The target is a bacterial anti-sigma factor.

Target sequence: MKQTDEITIKLGKDEALVLFEFLSRINDKDSKEIFEDQAEQKTLWILEGQLEKQLVEPFKPDYKDIIKEARNKIRDEE

Starting antibody, with VH and VL each numbered sequentially: VH: QVQLVQSGAEVKKPGASVKVSCKGSGYPLIIGAIHWVRQAPGQRLEWIGEILGYDGDTKYNQKFKGRVTLTVDISASTAYMELSSLRSEDTAVYYCARYHIIAYKGEVIWIWGQGTLVTVSS VL: DVVMTQSPLSLPVTPGEPASISCRSSQSVLYDEELTILNWYLQKPGQSPQLLIYGISVRASGVPDRFSGSGSGTDFTLKISRVEAEDVGVYYCMQWRDSVLTFGQGTKVEIK

Backbone model:
């Protein structure tokens, strides 16, 4: 029963890239004040790890251009 | 600082098993994937397998399938590699390693443990 | 399995001179939807391997700019523009595909 308690979330590639960069930043900082407790922090570490396994773009030489374009596509108009 | 610290050297007889531990400090290393790699004297680095910290899912090099078991204890921030039915050719330094992507800095690092010498001799 | 083949296997160098190490894969290294990565590592005497280059040509943080990587398809090269004494050790290329890591034989760089 507990193994069937998974949920699946669908993200577009641009959304996954932006989320991964955000998680990378927040999890790299010792910003414990934003978490209600360690359970939230651990959940974000798990999410970062799952995205890390699926994304090749951070390894590419043009990653900075890729992420810039992904952010442009997602942001609402200013 | 994120580090991987492995258990000490071991001497084993043929047919025995060995279990090498790999403790992560800086904690987030266990949430991602941990790879195991060995290096026999004078030989190339050889991949053994990987384990995903968050669900314990594993993938093994076919050469070792049936003899190797990878596990993780998340509460102890420790990954384990157990190799059974040891032979003299299993004498090697065994490493745990993982990559870590610091995406917002555009950086990739690989973190390697210090290595564990396993000697198999009569 | 992908086979990675390095040449030369031994590379004696004079400090200050360039060095070049070749790595060839038995299958094409692709960037598309697979996690296919081509990395270079240096294992200094008595140490664990350390990352020099990832993604064929991206220098890892803290790696001097005298190290550069290039290549495509099945042929890849690590260059050291001016070898220094601290560059001695064994250099490995590694291909990473679908979580599987495959290393070349290593190239031992030493001062002659």

All structures and binding outcomes here are computed predictions, and none comes from an assay.

True or false: does mutating VH tyrosine 54 to leucine and VH tyrosine 99 to arginine strengthen binding?

Prediction: False; modelled binding is essentially unchanged, so the starting design stays. VH Leu54 still rests against target Ile46 and Gln50 and adds Gly49. VH Arg99 trades a hydrogen bond to the backbone of target Glu52 for a salt bridge with that residue.

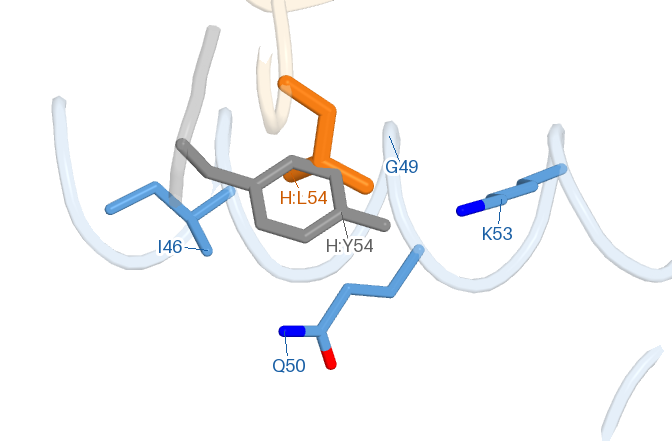
VH tyrosine 54 (old, gray) to leucine (new, orange), with target Ile46, Gly49, Gln50 and Lys53 (blue). In every panel, a dashed line is a polar contact in that particular model; the description keeps to bonds found in a majority of the models.

If we mutate VH alanine 103 to phenylalanine, VL tyrosine 31 to glutamine, VL leucine 35 to glutamine and VL valine 58 to tryptophan, do we lose affinity?

Prediction: Yes, predicted affinity falls sharply, and the antibody cannot be placed reliably. VH Ala103 sat against target Phe20 and Glu21, where a ring may not fit, but any of these mutations could be responsible.

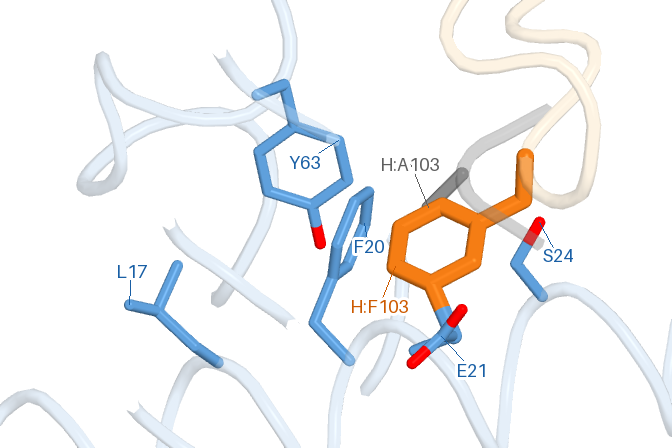
VH alanine 103 to phenylalanine, with target Phe20, Glu21 and Ser24.

Would VL tyrosine 31 to phenylalanine make the binder better?

Prediction: Probably not; it looks unchanged. Without its hydroxyl, the ring loses contact with target Lys60, which apparently contributes little.

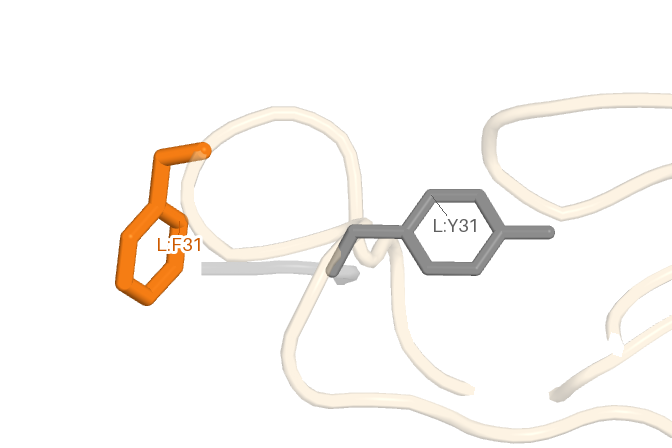
VL tyrosine 31 to phenylalanine, old binder overlaid on the new pose, with no target residue near enough to draw.

What is the expected outcome of VH isoleucine 101 to tryptophan?

Prediction: Binding is likely impaired. The indole keeps target Phe20, Pro58 and Phe59 as neighbours and reaches Tyr63, but no longer packs against Glu52. VH Val108 also loses target Phe59, suggesting that bulk disturbs this hydrophobic patch.

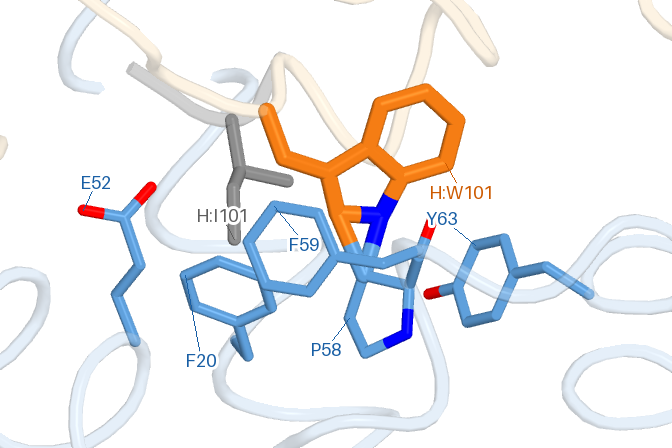
VH isoleucine 101 to tryptophan, with target Phe20, Pro58, Phe59 and Tyr63.

True or false: do VH tyrosine 99 to asparagine and VH isoleucine 109 to serine change binding very little?

Prediction: True, as modelled. VH Asn99 gives up target Glu52 but keeps Phe59, and VH position 109 has no lasting contact either way. The tyrosine seems replaceable.

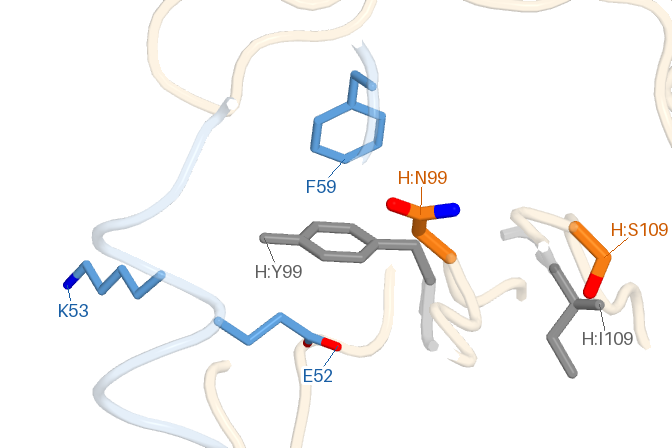
VH tyrosine 99 to asparagine and isoleucine 109 to serine, with target Glu52, Lys53 and Phe59.

Do VH tyrosine 99 to arginine and VH isoleucine 101 to methionine leave binding intact?

Prediction: No, they impair predicted binding. VH Arg99 again pairs with target Glu52, while VH Met101 stops packing against it. The arginine was tolerated in an earlier variant, so the flexible, unbranched methionine is the likelier cause.

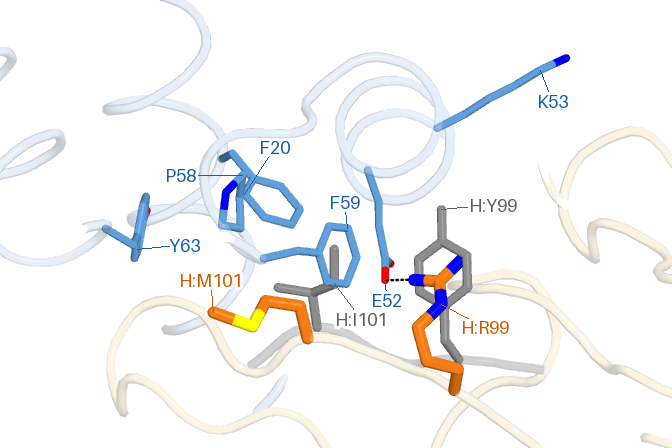
VH isoleucine 101 to methionine and tyrosine 99 to arginine, with target Phe20, Glu52 and Phe59.

True or false: do VH isoleucine 31 to leucine, VH tyrosine 54 to leucine, VH tyrosine 104 to glutamine and VL serine 99 to glutamate strengthen binding?

Prediction: False; computed binding gets weaker. VH Gln104 loses the tyrosine's contact with target Ser24 and hydrogen bond to Asp28, and VL Glu99 loses the serine's hydrogen bond to target Lys53. Both leucines remain in contact, so those losses may explain the decline.

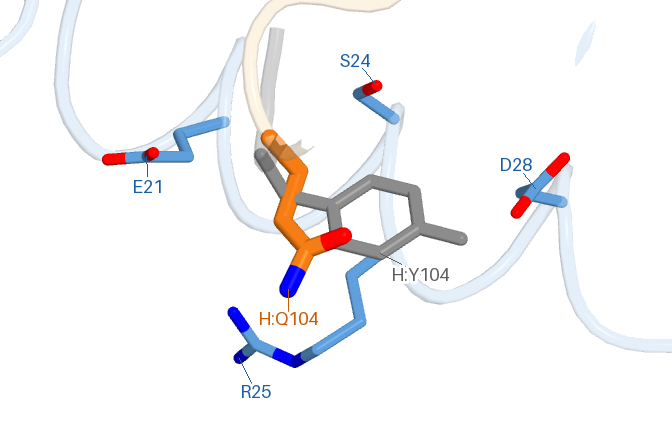
VH tyrosine 104 to glutamine, with target Glu21, Ser24, Arg25 and Asp28.

If we mutate VL isoleucine 37 to tyrosine and VL glycine 55 to tyrosine, do we lose affinity?

Prediction: Yes, expected affinity falls. VL Tyr55 now leans on target Phe59, but VL Tyr37 only grazes that ring, which the isoleucine held. The larger side chains may crowd this spot.

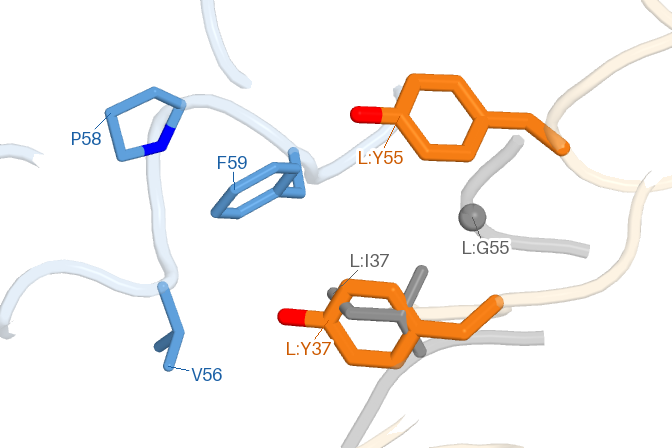
VL glycine 55 and isoleucine 37 to tyrosine, with target Val56, Pro58 and Phe59.

Would VH proline 28 to histidine make the binder better?

Prediction: Probably not; it looks unchanged. Either ring lies against target Trp45.

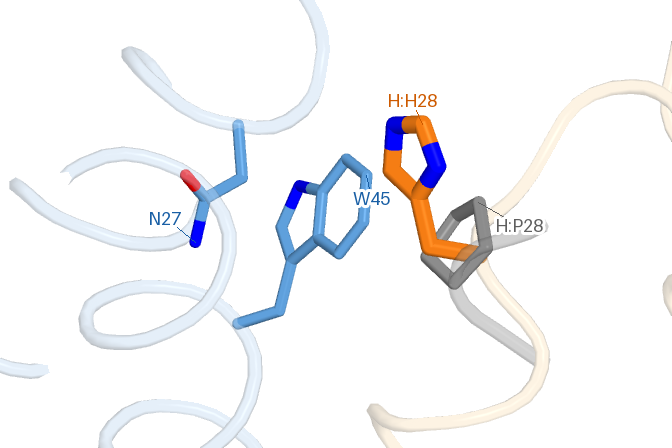
VH proline 28 to histidine, with target Asn27 and Trp45.

How is VH isoleucine 30 to methionine expected to compare with the best design so far, still the starting one?

Prediction: Binding is likely improved, and the mutation is carried forward. Neither side chain touches the target consistently, so the contacts do not explain the gain.

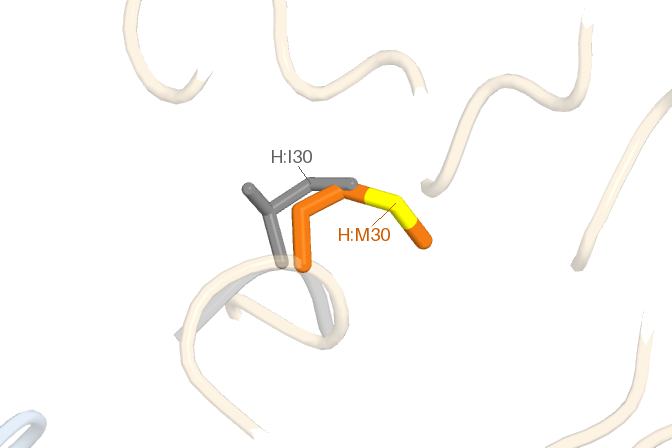
VH isoleucine 30 to methionine, with no target residue near enough to draw.

True or false: do VH glutamate 50 to tryptophan, VH tyrosine 54 to glutamine, VH tyrosine 99 to tryptophan and VL tryptophan 96 to isoleucine change binding very little?

Prediction: False; modelled binding deteriorates greatly. Target Lys53 loses its salt bridge with VH Glu50 and its hydrogen bond with VL Ser99. VH Gln54 merely brushes the surface, VH Trp99 lets go of target Glu52, and VL Ile96 misses target Phe59. These losses probably add up.

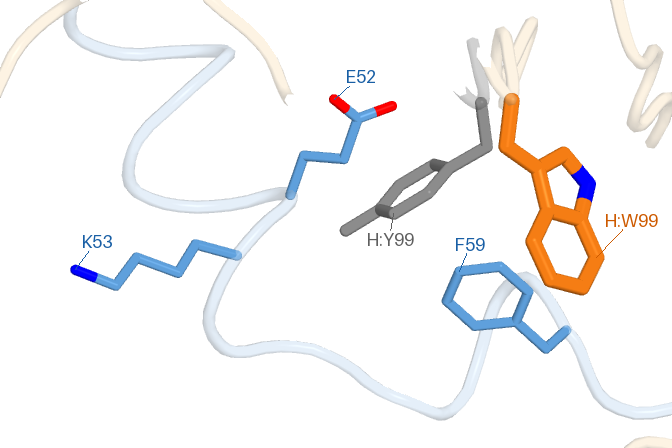
VH tyrosine 99 to tryptophan, with target Glu52, Lys53 and Phe59.

Do VH proline 28 to serine and VL tryptophan 96 to leucine leave binding intact?

Prediction: No, predicted binding suffers. VH Ser28 still meets target Trp45, but VL Leu96 falls short of target Phe59, and VH Arg98 and Tyr99 lose polar bonds to target Glu52. The missing indole is a plausible, though unproven, cause.

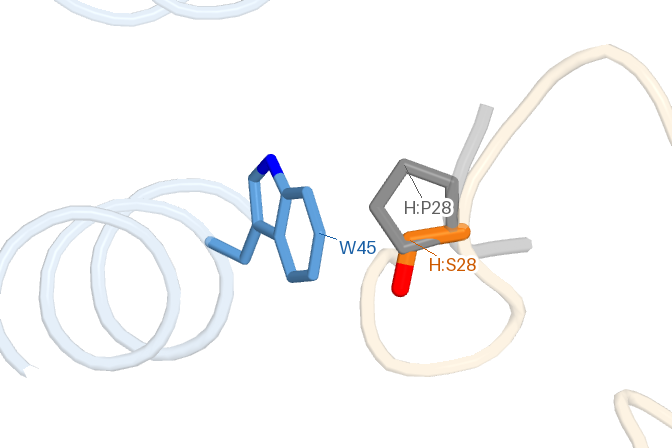
VH proline 28 to serine, with target Trp45.

True or false: do VH lysine 105 to arginine and VL glycine 55 to leucine strengthen binding?

Prediction: False; computed binding gets much weaker. VH Arg105 gains a salt bridge with target Asp28, and VL Leu55 meets target Phe59 while VL Tyr54 loses it. Both variants that enlarge VL Gly55 fare worse, hinting that it should stay small.

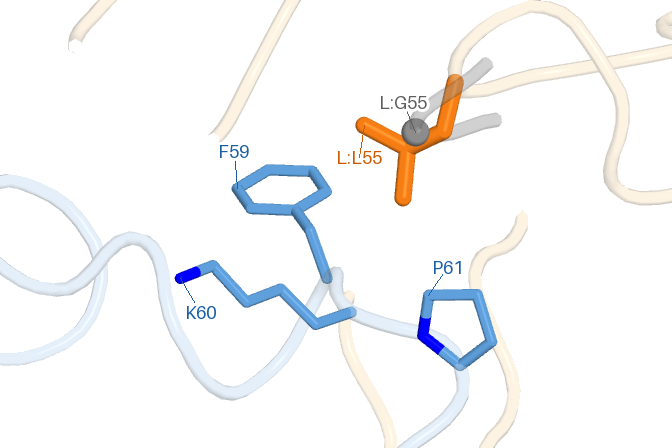
VL glycine 55 to leucine, with target Phe59, Lys60 and Pro61.

If we mutate VH isoleucine 31 to arginine, VH isoleucine 101 to valine, VL leucine 30 to valine and VL tryptophan 96 to leucine, do we lose affinity?

Prediction: No, predicted affinity holds level, and the variant is not adopted. VH Arg31 forms salt bridges with target Asp28 and Glu48, and VH Val101 preserves the isoleucine's contacts. VL Leu96 again misses target Phe59, so gains and losses may cancel.

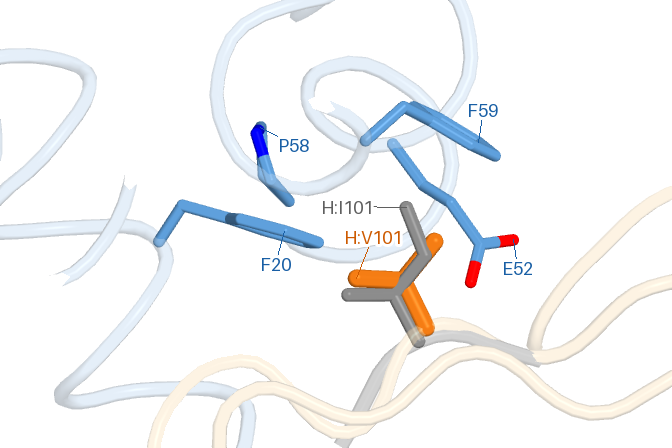
VH isoleucine 101 to valine, with target Phe20, Glu52, Pro58 and Phe59.

Would VH histidine 100 to arginine with VL tyrosine 31 to phenylalanine make the binder better?

Prediction: Probably, yes, and both are carried forward. VH His100 only skimmed target Glu52, whereas the longer, positive arginine pairs with target Asp28. VL Phe31 has no stable contact and was neutral alone, so the arginine probably supplies the gain.

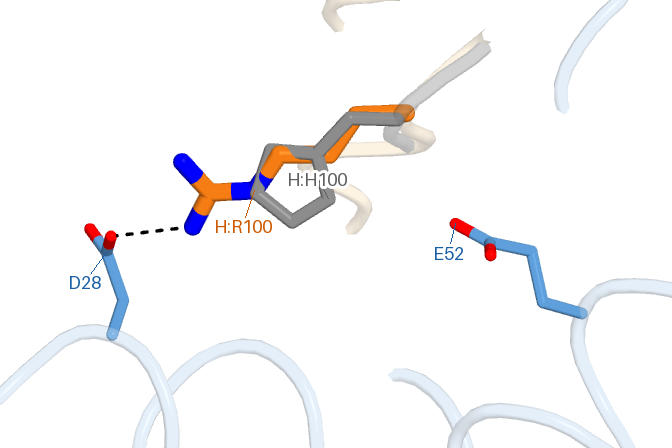
VH histidine 100 to arginine, with target Asp28 and Glu52.

What should we expect from VH proline 28 to histidine in this new best design so far?

Prediction: Binding is likely comparable, so proline stays. VH His28 keeps target Trp45 and hydrogen-bonds to Glu48. Perhaps offsetting this, VH Tyr27 loses its bond to that glutamate and VH Arg100 loses its salt bridge.

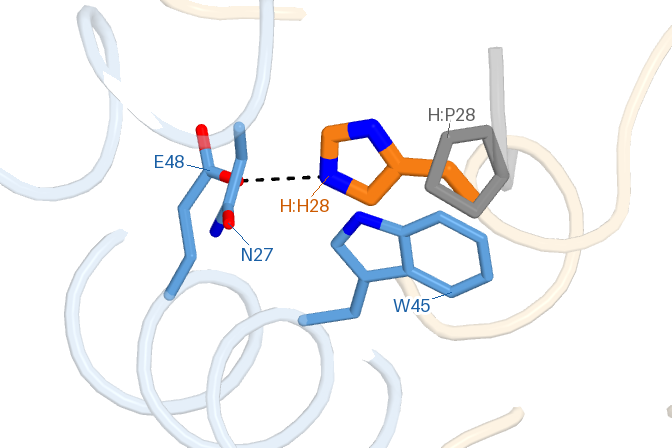
VH proline 28 to histidine, with target Asn27, Trp45 and Glu48.

True or false: do VH isoleucine 31 to arginine, VH aspartate 55 to asparagine, VL leucine 30 to valine and VL glutamate 34 to proline change binding very little?

Prediction: False; modelled binding improves, and all four are kept. VH Arg31 leaves target Ile46 but retains Trp45, hydrogen-bonds to the Asn27 backbone and bridges Asp28 and Glu48. VH Asn55 scarcely reaches target Met1, and neither VL position makes steady contact. The arginine's fit to this acidic patch is the likeliest reason, though no variant tests it alone.

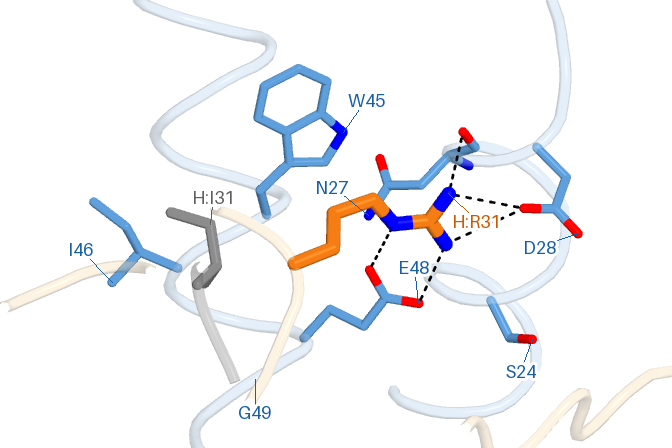
VH isoleucine 31 to arginine, with target Asn27, Asp28, Trp45 and Glu48.

This variant is the best overall, with a confidently modelled interface and far better predicted binding than the start. It carries VH Met30, Arg31, Asn55 and Arg100, and VL Val30, Phe31 and Pro34.

Final sequence: VH: QVQLVQSGAEVKKPGASVKVSCKGSGYPLMRGAIHWVRQAPGQRLEWIGEILGYNGDTKYNQKFKGRVTLTVDISASTAYMELSSLRSEDTAVYYCARYRIIAYKGEVIWIWGQGTLVTVSS VL: DVVMTQSPLSLPVTPGEPASISCRSSQSVVFDEPLTILNWYLQKPGQSPQLLIYGISVRASGVPDRFSGSGSGTDFTLKISRVEAEDVGVYYCMQWRDSVLTFGQGTKVEIK

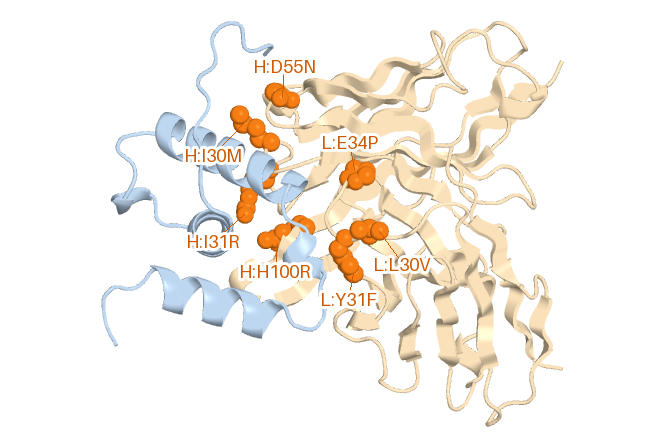
The final complex, with the target pale blue, the binder pale orange and mutated side chains as orange spheres.

What does this target want from a binder?

The predictions favor a compact, branched hydrophobic side chain at VH 101, against target Phe20, Pro58 and Phe59, with VL Trp96 and Ile37 also enclosing that last ring. They favor arginines at VH 31 and 100, facing the target's acidic patch of Asp28 and Glu48. Methionine is preferred at VH 30, where it eventually settles against target Lys42, Trp45 and Ile46.

They also support keeping small VH Ala103, the hydrogen bond from VH Tyr104 to target Asp28, and VH Glu50 and VL Ser99 as partners for target Lys53, although that evidence comes from combined mutations. VH 28, 54 and 99 tolerate some substitution. Tryptophan or methionine at VH 101 and large side chains at VL 55 look best avoided, since variants carrying them are predicted to bind worse even when they add contacts.